Mutating a minibinder against a Sinomonas peptidoglycan binding-like domain-containing protein

A lone histidine sits at the edge of a largely helical site, beside a methionine and a spread of leucines and valines bordered by arginines. The site belongs to the target, a peptidoglycan binding-like domain-containing protein from Sinomonas, whose sequence here may cover just one domain. Structures and outcomes are all computed, with each mutation's effect inferred from a predicted complex rather than measured.

Target sequence: MPMSAGEERSLPRREQIALRIRHGIRMAKLRVALDGARGRETPPAVVQLSQLPLPLLPSAVEERSPASREKTALRIRHGIRMAKLRVTLDGVLGRETPPAVVQLSQLRLPPLPSPLEALRSPEGRLRKDPESRRETALYLRRSIRAVRLRVVLDEELGRPTPEAVKQLSRLKLPRLE

Starting binder: MKKKKIKFLKRVLVKLSKKLKKEIKKIFKKFYKKNKGKKEFTKKEVAELIADLVRALGASGYEIPEELADYLIELLNQ

Computed backbone of the complex, before any changes:
């Protein structure tokens, strides 16, 4: 009952319903990508669900959780990257790639918040509460580790690494409090 | 494709997933046994190795980092 009653009512209830629907659609999209990467057929109902537009959340609620936004972007990026890898592998092995996997592989990667942007989050910068500091530290640690991995992989490929990326790779991992 | 690159990939995967170290080593051991004595590998041979790794890691719930997935794509496109 998305149009129910309770719009002025319960932001948590409306948010909960929309989040469950969005989660279901995202899980369907992920299943299509994973089935494609593993060479499995996806049930038609799951394919149809994966194609539905995501219902909008109340913008203030969804946009106020940097950790949730980051987690969502990471899941979507992972699906797209795995689809691209599957397309590449199928091409080398002479295999056909399911059209849904090809379509997923062609999507633009959603951006991730920069490590500096995470430091400017109202929760991380202004409040100083332990939970917000822990979330910021976790994202920074992940970002620094990802950049360190990229530097190693760029060297092996003979690919130049941008200086800003190298500078990030040299930061100490923040401690978790 | 040179054996050196395969050894590098093994080192990176073992470092990234210490929990799956034994499974990763088992897959590489099978690969070397199947291709005994070879110092260079065809693109298809490397793709089969990568497909096995992706399948096994996915079955164990391990998510391959985006950077590594990009590396594997670039490796297969060379």
């Amino acid at each position: 009952m998305p149009m129910s009653a309770g719009e002025e009512r319960s932001l948590p209830r409306r948010e909960q319903i929309a989040l469950r629907i969005r989660h279901g659609i995202r899980m369907a999209k992920l299943r299509v990508a994973l089935d494609g990467a593993r060479g499995r057929e996806t049930p038609p109902a799951v394919v149809q669900l994966s194609q539905l537009p995501l219902p909008l959340l109340p913008s203030a609620v969804e946009e106020r959780s940097p950790a949730s936004r980051e987690k969502t972007a990471l899941r979507i990026r992972h699906g797209i990257r795995m689809a691209k890898l599957r397309v590449t592998l199928d091409g080398v092995l002479g295999r056909e790639t399911p059209p849904a996997v090809v379509q997923l592989s062609q999507l633009r990667l959603p951006p991730l918040p920069s490590p500096l942007e995470a430091l400017r989050s109202p929760e991380g910068r202004l409040r100083k509460d332990p939970e917000s500091r822990r979330e910021t530290a976790l994202y920074l640690r992940r970002s620094i580790r990802a950049v360190r991995l990229r530097v190693v992989l760029d060297e092996e490929l003979g690919r130049p690494t941008p200086e800003a990326v190298k500078q990030l790779s040299r930061l100490k991992l923040p401690r978790l409090e | 494709m040179k054996k050196k690159k395969i050894k590098f990939l093994k080192r990176v995967l073992v470092k990234l997933s210490k929990k799956l170290k034994k499974e990763i080593k088992k897959i590489f051991k099978k690969f070397y046994k199947k291709n005994k004595g070879k110092k260079e590998f065809t693109k298809k041979e490397v793709a089969e190795l990568i497909a096995d790794l992706v399948r096994a890691l996915g079955a164990s719930g391990y998510e391959i980092p985006e950077e590594l997935a990009d590396y594997l794509i670039e490796l297969l496109n060379q």

The 78-residue binder meets the target through helices 1, 3 and 4 and the loop before helix 4. Each round mutates the binder and compares it with the parent sequence, the best design so far.

Round 1. D70I, in helix 4, is predicted to improve binding. The aspartate forms salt bridges with target R81 and R159, whereas isoleucine packs against R81. Binder E66 now pairs with R81 and binder E74 with R159, so the design may gain nonpolar contact while keeping both arginines compensated. D70I is carried forward.

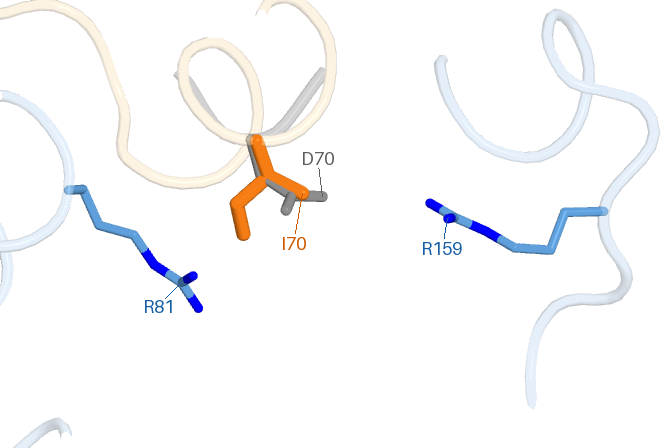
D70I near target R81 and R159, with the old side chain gray, the new one orange and target residues blue. In every panel, a dashed line is a polar contact in that particular model; the text follows the consensus of the predictions, so the two can differ.

Round 2. With L16F, in helix 1, predicted affinity is lower. The ring keeps leucine's contact with target L149 and adds R145, but the binder shifts. Binder F8 trades target L153 and E156 for V151 and E155, and binder E48 leaves target L93. The extra bulk seems to disturb packing elsewhere, and L16 stays.

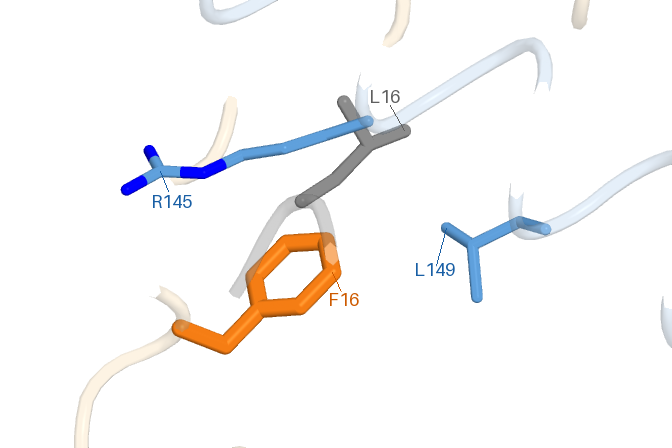
L16F with target R145 and L149, the old binder overlaid on the new pose.

Round 3. A51F, in helix 3, leaves predicted binding about the same. Alanine only grazes target L89 and L93, while phenylalanine lies against R86 and L89. The added contact brings no evident benefit, and A51 stays.

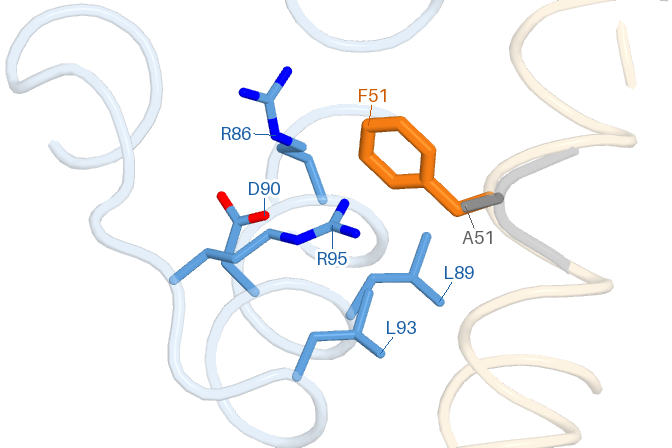
A51F among target R86, L89, D90, L93 and R95.

Round 4. A69L, in helix 4, gives stronger predicted binding. Alanine hardly reaches the target, but leucine packs against target H78, R81 and M82, while binder I64 gives up its M82 contact. Leucine probably fills an underpacked nonpolar space, and it joins the parent sequence.

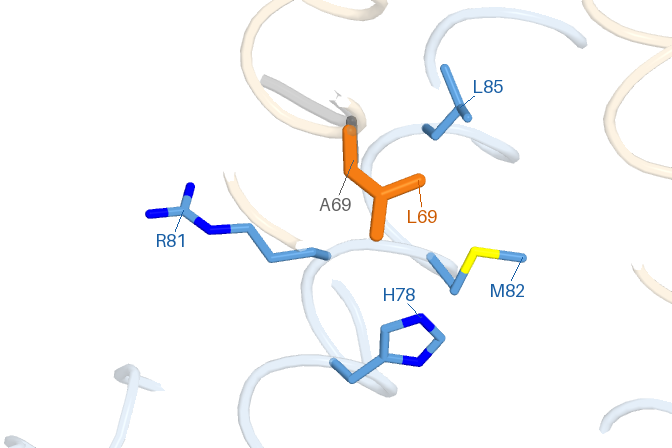
A69L beside target H78, R81, M82 and L85.

Round 5. K5H+K43I+A47L+L76M is predicted to impair binding severely. In the parent sequence, K5 brushes target E156, K43 rests on V92, A47 on V92 and L93, and L76 on T88 and L89. The variant cannot be placed reliably on the target, so its contacts are unknown and no single mutation can be blamed. All are discarded.

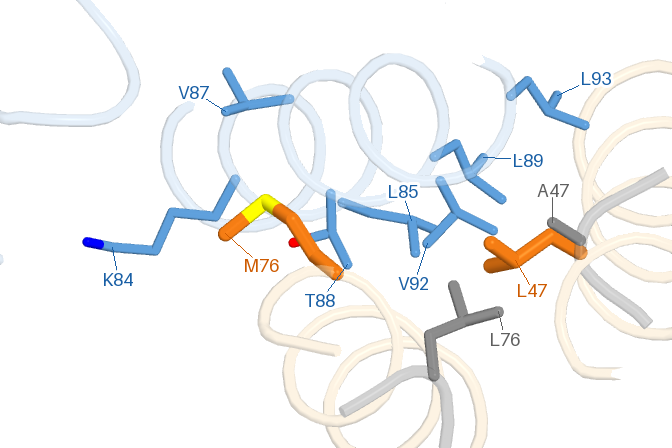
L76M and A47L overlaid on the earlier pose, near target T88, L89, V92 and L93.

Round 6. Predicted affinity is higher with K39N+E67Q+I73V+L76V. Loop position 39 has no consistent target contact before or after. In helix 4, Q67 keeps target L149 and R150 but loses A146, V73 keeps L85 but loses K84, and V76 keeps T88 while exchanging L89 for V92. The smaller valines may let the helix seat better, though the credit cannot be divided. The whole set enters the parent sequence.

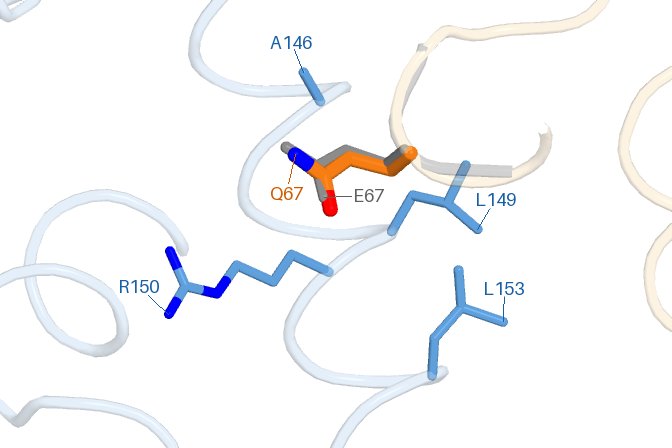
E67Q beside target A146, L149, R150 and L153.

Round 7. Q67F+L68I+V73E+N77L makes predicted binding much weaker. Along helix 4, F67 adds target A146 and L153 to glutamine's contacts, I68 stays as peripheral as leucine, and L77 settles onto T88. E73 abandons target L85 for K84 and a hydrogen bond to T88, and binder P65 loses target L149. A charge next to the leucine surface could be costly, but it is not tested alone. The set is dropped.

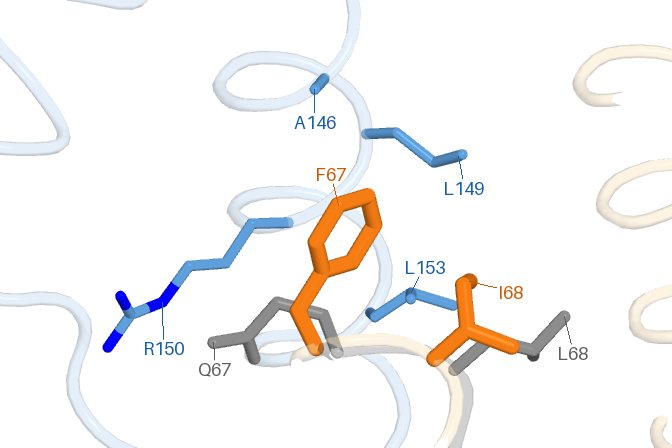
Q67F and L68I with target A146, L149, R150 and L153.

Round 8. F8I, in helix 1, lowers predicted affinity. Phenylalanine covers target V152, L153 and E156, whereas isoleucine reaches only E156. A new salt bridge from binder R11 to E156 apparently cannot replace the nonpolar packing, so F8 stays.

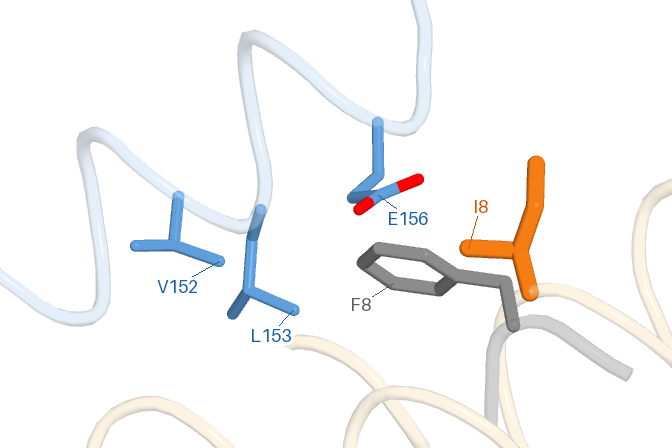
F8I facing target V152, L153 and E156.

Round 9. Predicted binding is far weaker with I64S, in the loop before helix 4. The backbone of I64 hydrogen-bonds to target H78, and with serine the model finds no dependable bound arrangement. Serine has the same backbone groups, so the isoleucine side chain may serve to hold the loop in shape. It is retained.

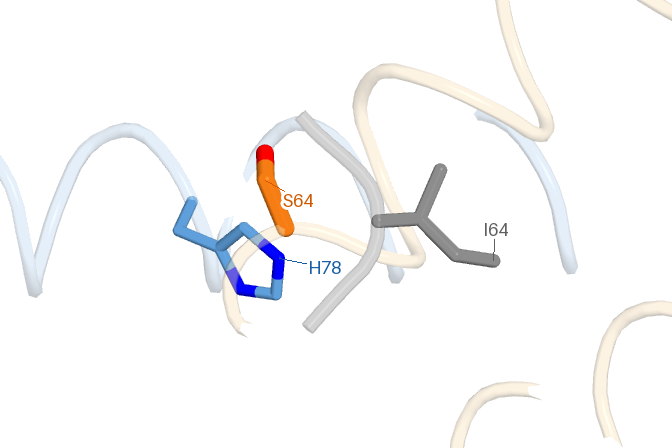
I64S overlaid on the earlier pose beside target H78.

Round 10. V54A, in helix 3, is predicted to impair binding greatly. Valine lightly touches target M82 and L85, alanine only L85, and binder V76 gains target L89. These small changes do not explain so large a loss, though valine may support the binder's own packing. V54 stays.

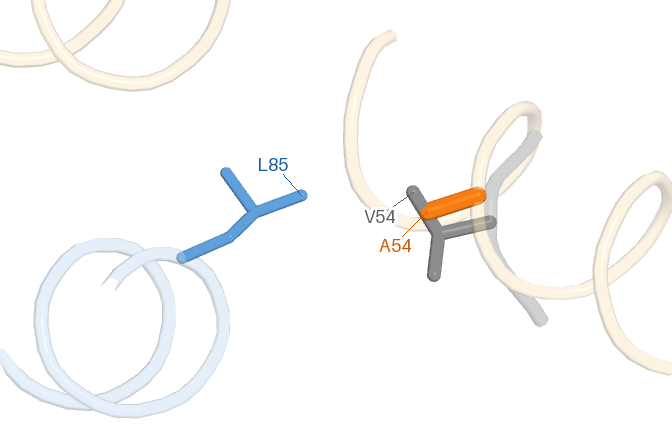
V54A near target L85, the old binder overlaid on the new pose.

Round 11. K5N, in helix 1, has little effect on predicted affinity. Lysine's glancing contact with target E156 becomes a hydrogen bond, which may be worth little at an edge where water competes. The mutation is not kept.

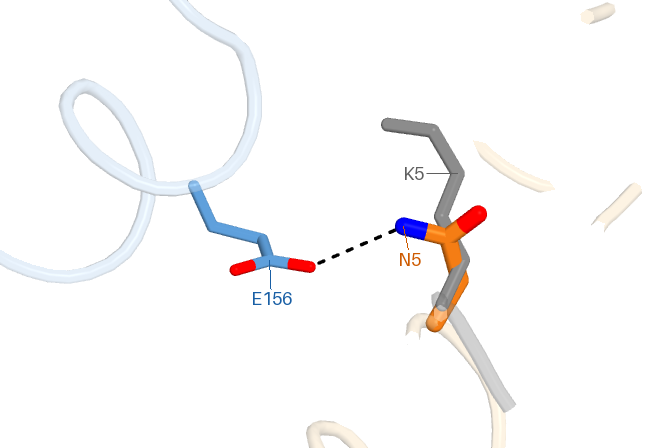
K5N next to target E156.

Round 12. F8Y weakens predicted binding. Like isoleucine, tyrosine holds target E156 but loses V152 and L153, while binder Y71 picks up E156. Neither a smaller side chain nor a more polar ring appears to match phenylalanine's fit, and F8 remains.

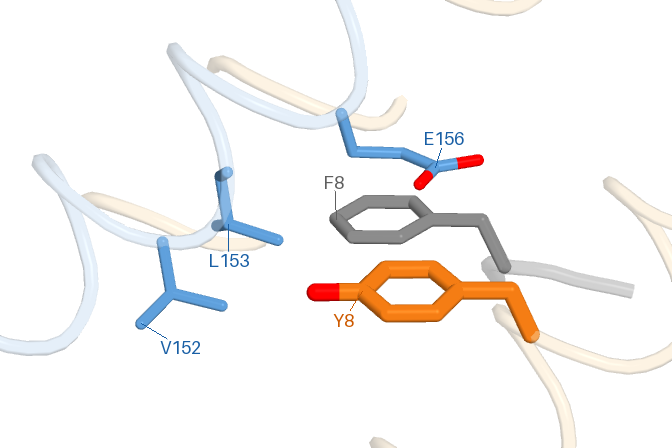
F8Y facing target V152, L153 and E156.

Round 13. Predicted affinity is essentially unchanged by E63I, in the loop before helix 4. Both side chains lie against target H78, suggesting that this contact does not depend on charge. The parent sequence keeps E63.

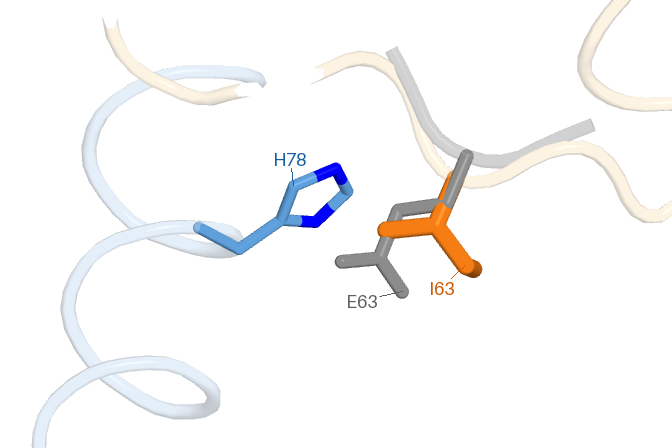
E63I beside target H78.

Round 14. K43L, in helix 3, sharply lowers predicted affinity. Lysine packs against target V92, but the leucine variant has no trustworthy placement, echoing the round that included K43I. Lysine's flexible chain or charged tip may matter, though the V92 contact alone does not show why. K43 stays.

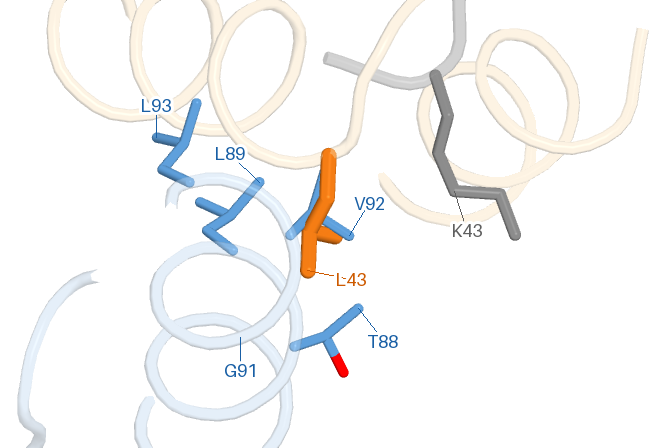
K43L overlaid on the earlier pose, near target T88, L89, V92 and L93.

Round 15. E74S, in helix 4, leaves predicted binding roughly level. The salt bridge to target R159 gives way to faint contact with L157 and R159, and binder Y71 gains target E156. That bridge looks dispensable, but serine offers no advantage and is not adopted.

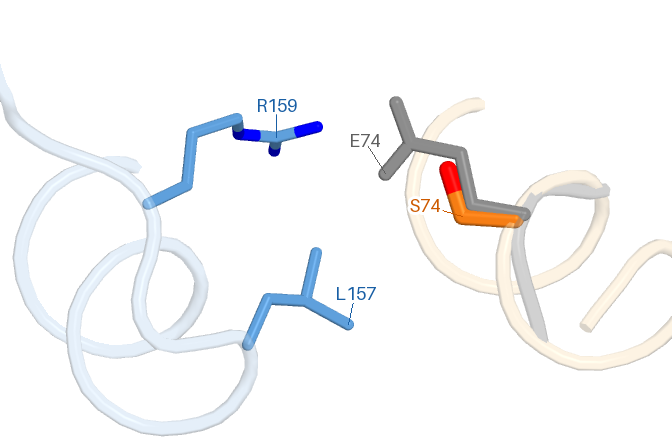
E74S near target L157 and R159.

Round 16. A47W+I64M+V73Q+N77H gives much weaker predicted binding. W47 keeps target V92 but swaps L93 for L89, and binder V76 loses V92. M64 preserves the backbone hydrogen bond to target H78, Q73 keeps L85 and adds a hydrogen bond to R81, and H77 skims T88 as asparagine does. Tryptophan may crowd the interface, but the cause is not isolated. The set is rejected.

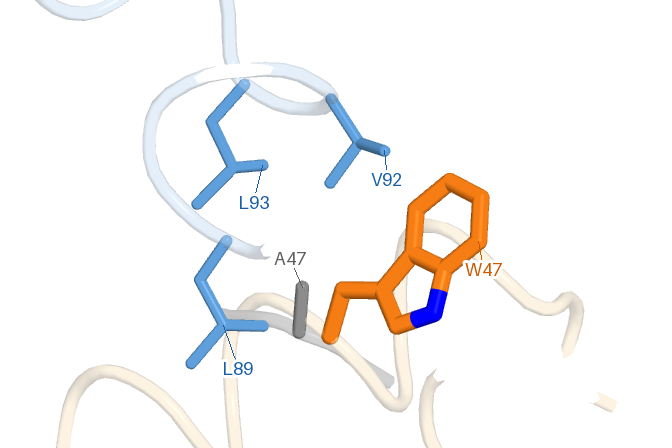
A47W against target L89, V92 and L93.

The best design is the one from round 6, carrying K39N+E67Q+A69L+I70 in place of D70, together with I73V+L76V. Its interface is confidently modelled, and its predicted binding is far stronger than that of the starting binder.

Final binder: MKKKKIKFLKRVLVKLSKKLKKEIKKIFKKFYKKNKGKNEFTKKEVAELIADLVRALGASGYEIPEQLLIYLVELVNQ

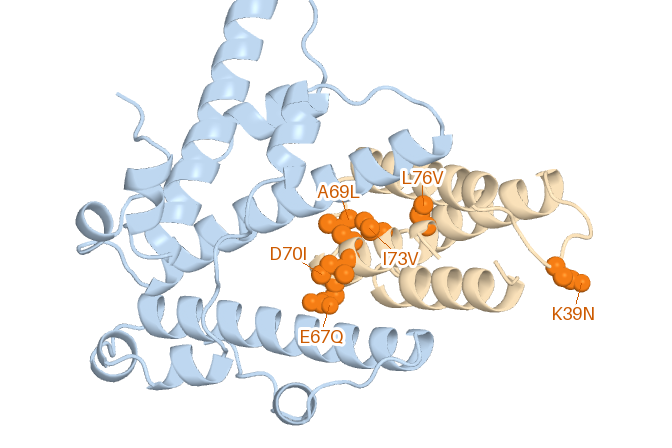
The final complex, with the target pale blue, the binder pale orange and side chains that differ from the start as orange spheres.

For this target, the predictions favor closely fitted nonpolar side chains along helix 4. L69 packs on target R81 and M82, and I70 on R81, whose charge is met by binder E66. Binder Y71 and L72, never varied, cover target L153, L157 and L85. Valines at 73 and 76 and glutamine at 67 are supported only as part of a group.

Elsewhere the predictions favor F8 over target V152 and L153, L16 against L149, lysine at 43 beside V92, and I64 in the loop that meets H78. V54 matters too, despite its light contact, while positions 5, 51, 63 and 74 tolerate the substitutions tried. The changes to avoid are shrinking 54 or 64, enlarging 16, placing leucine at 43, and replacing F8 with isoleucine or tyrosine. Bulk at 47 and polar residues at 73 are suspect, though seen only in combinations. Extra contacts alone do not ensure stronger predicted binding.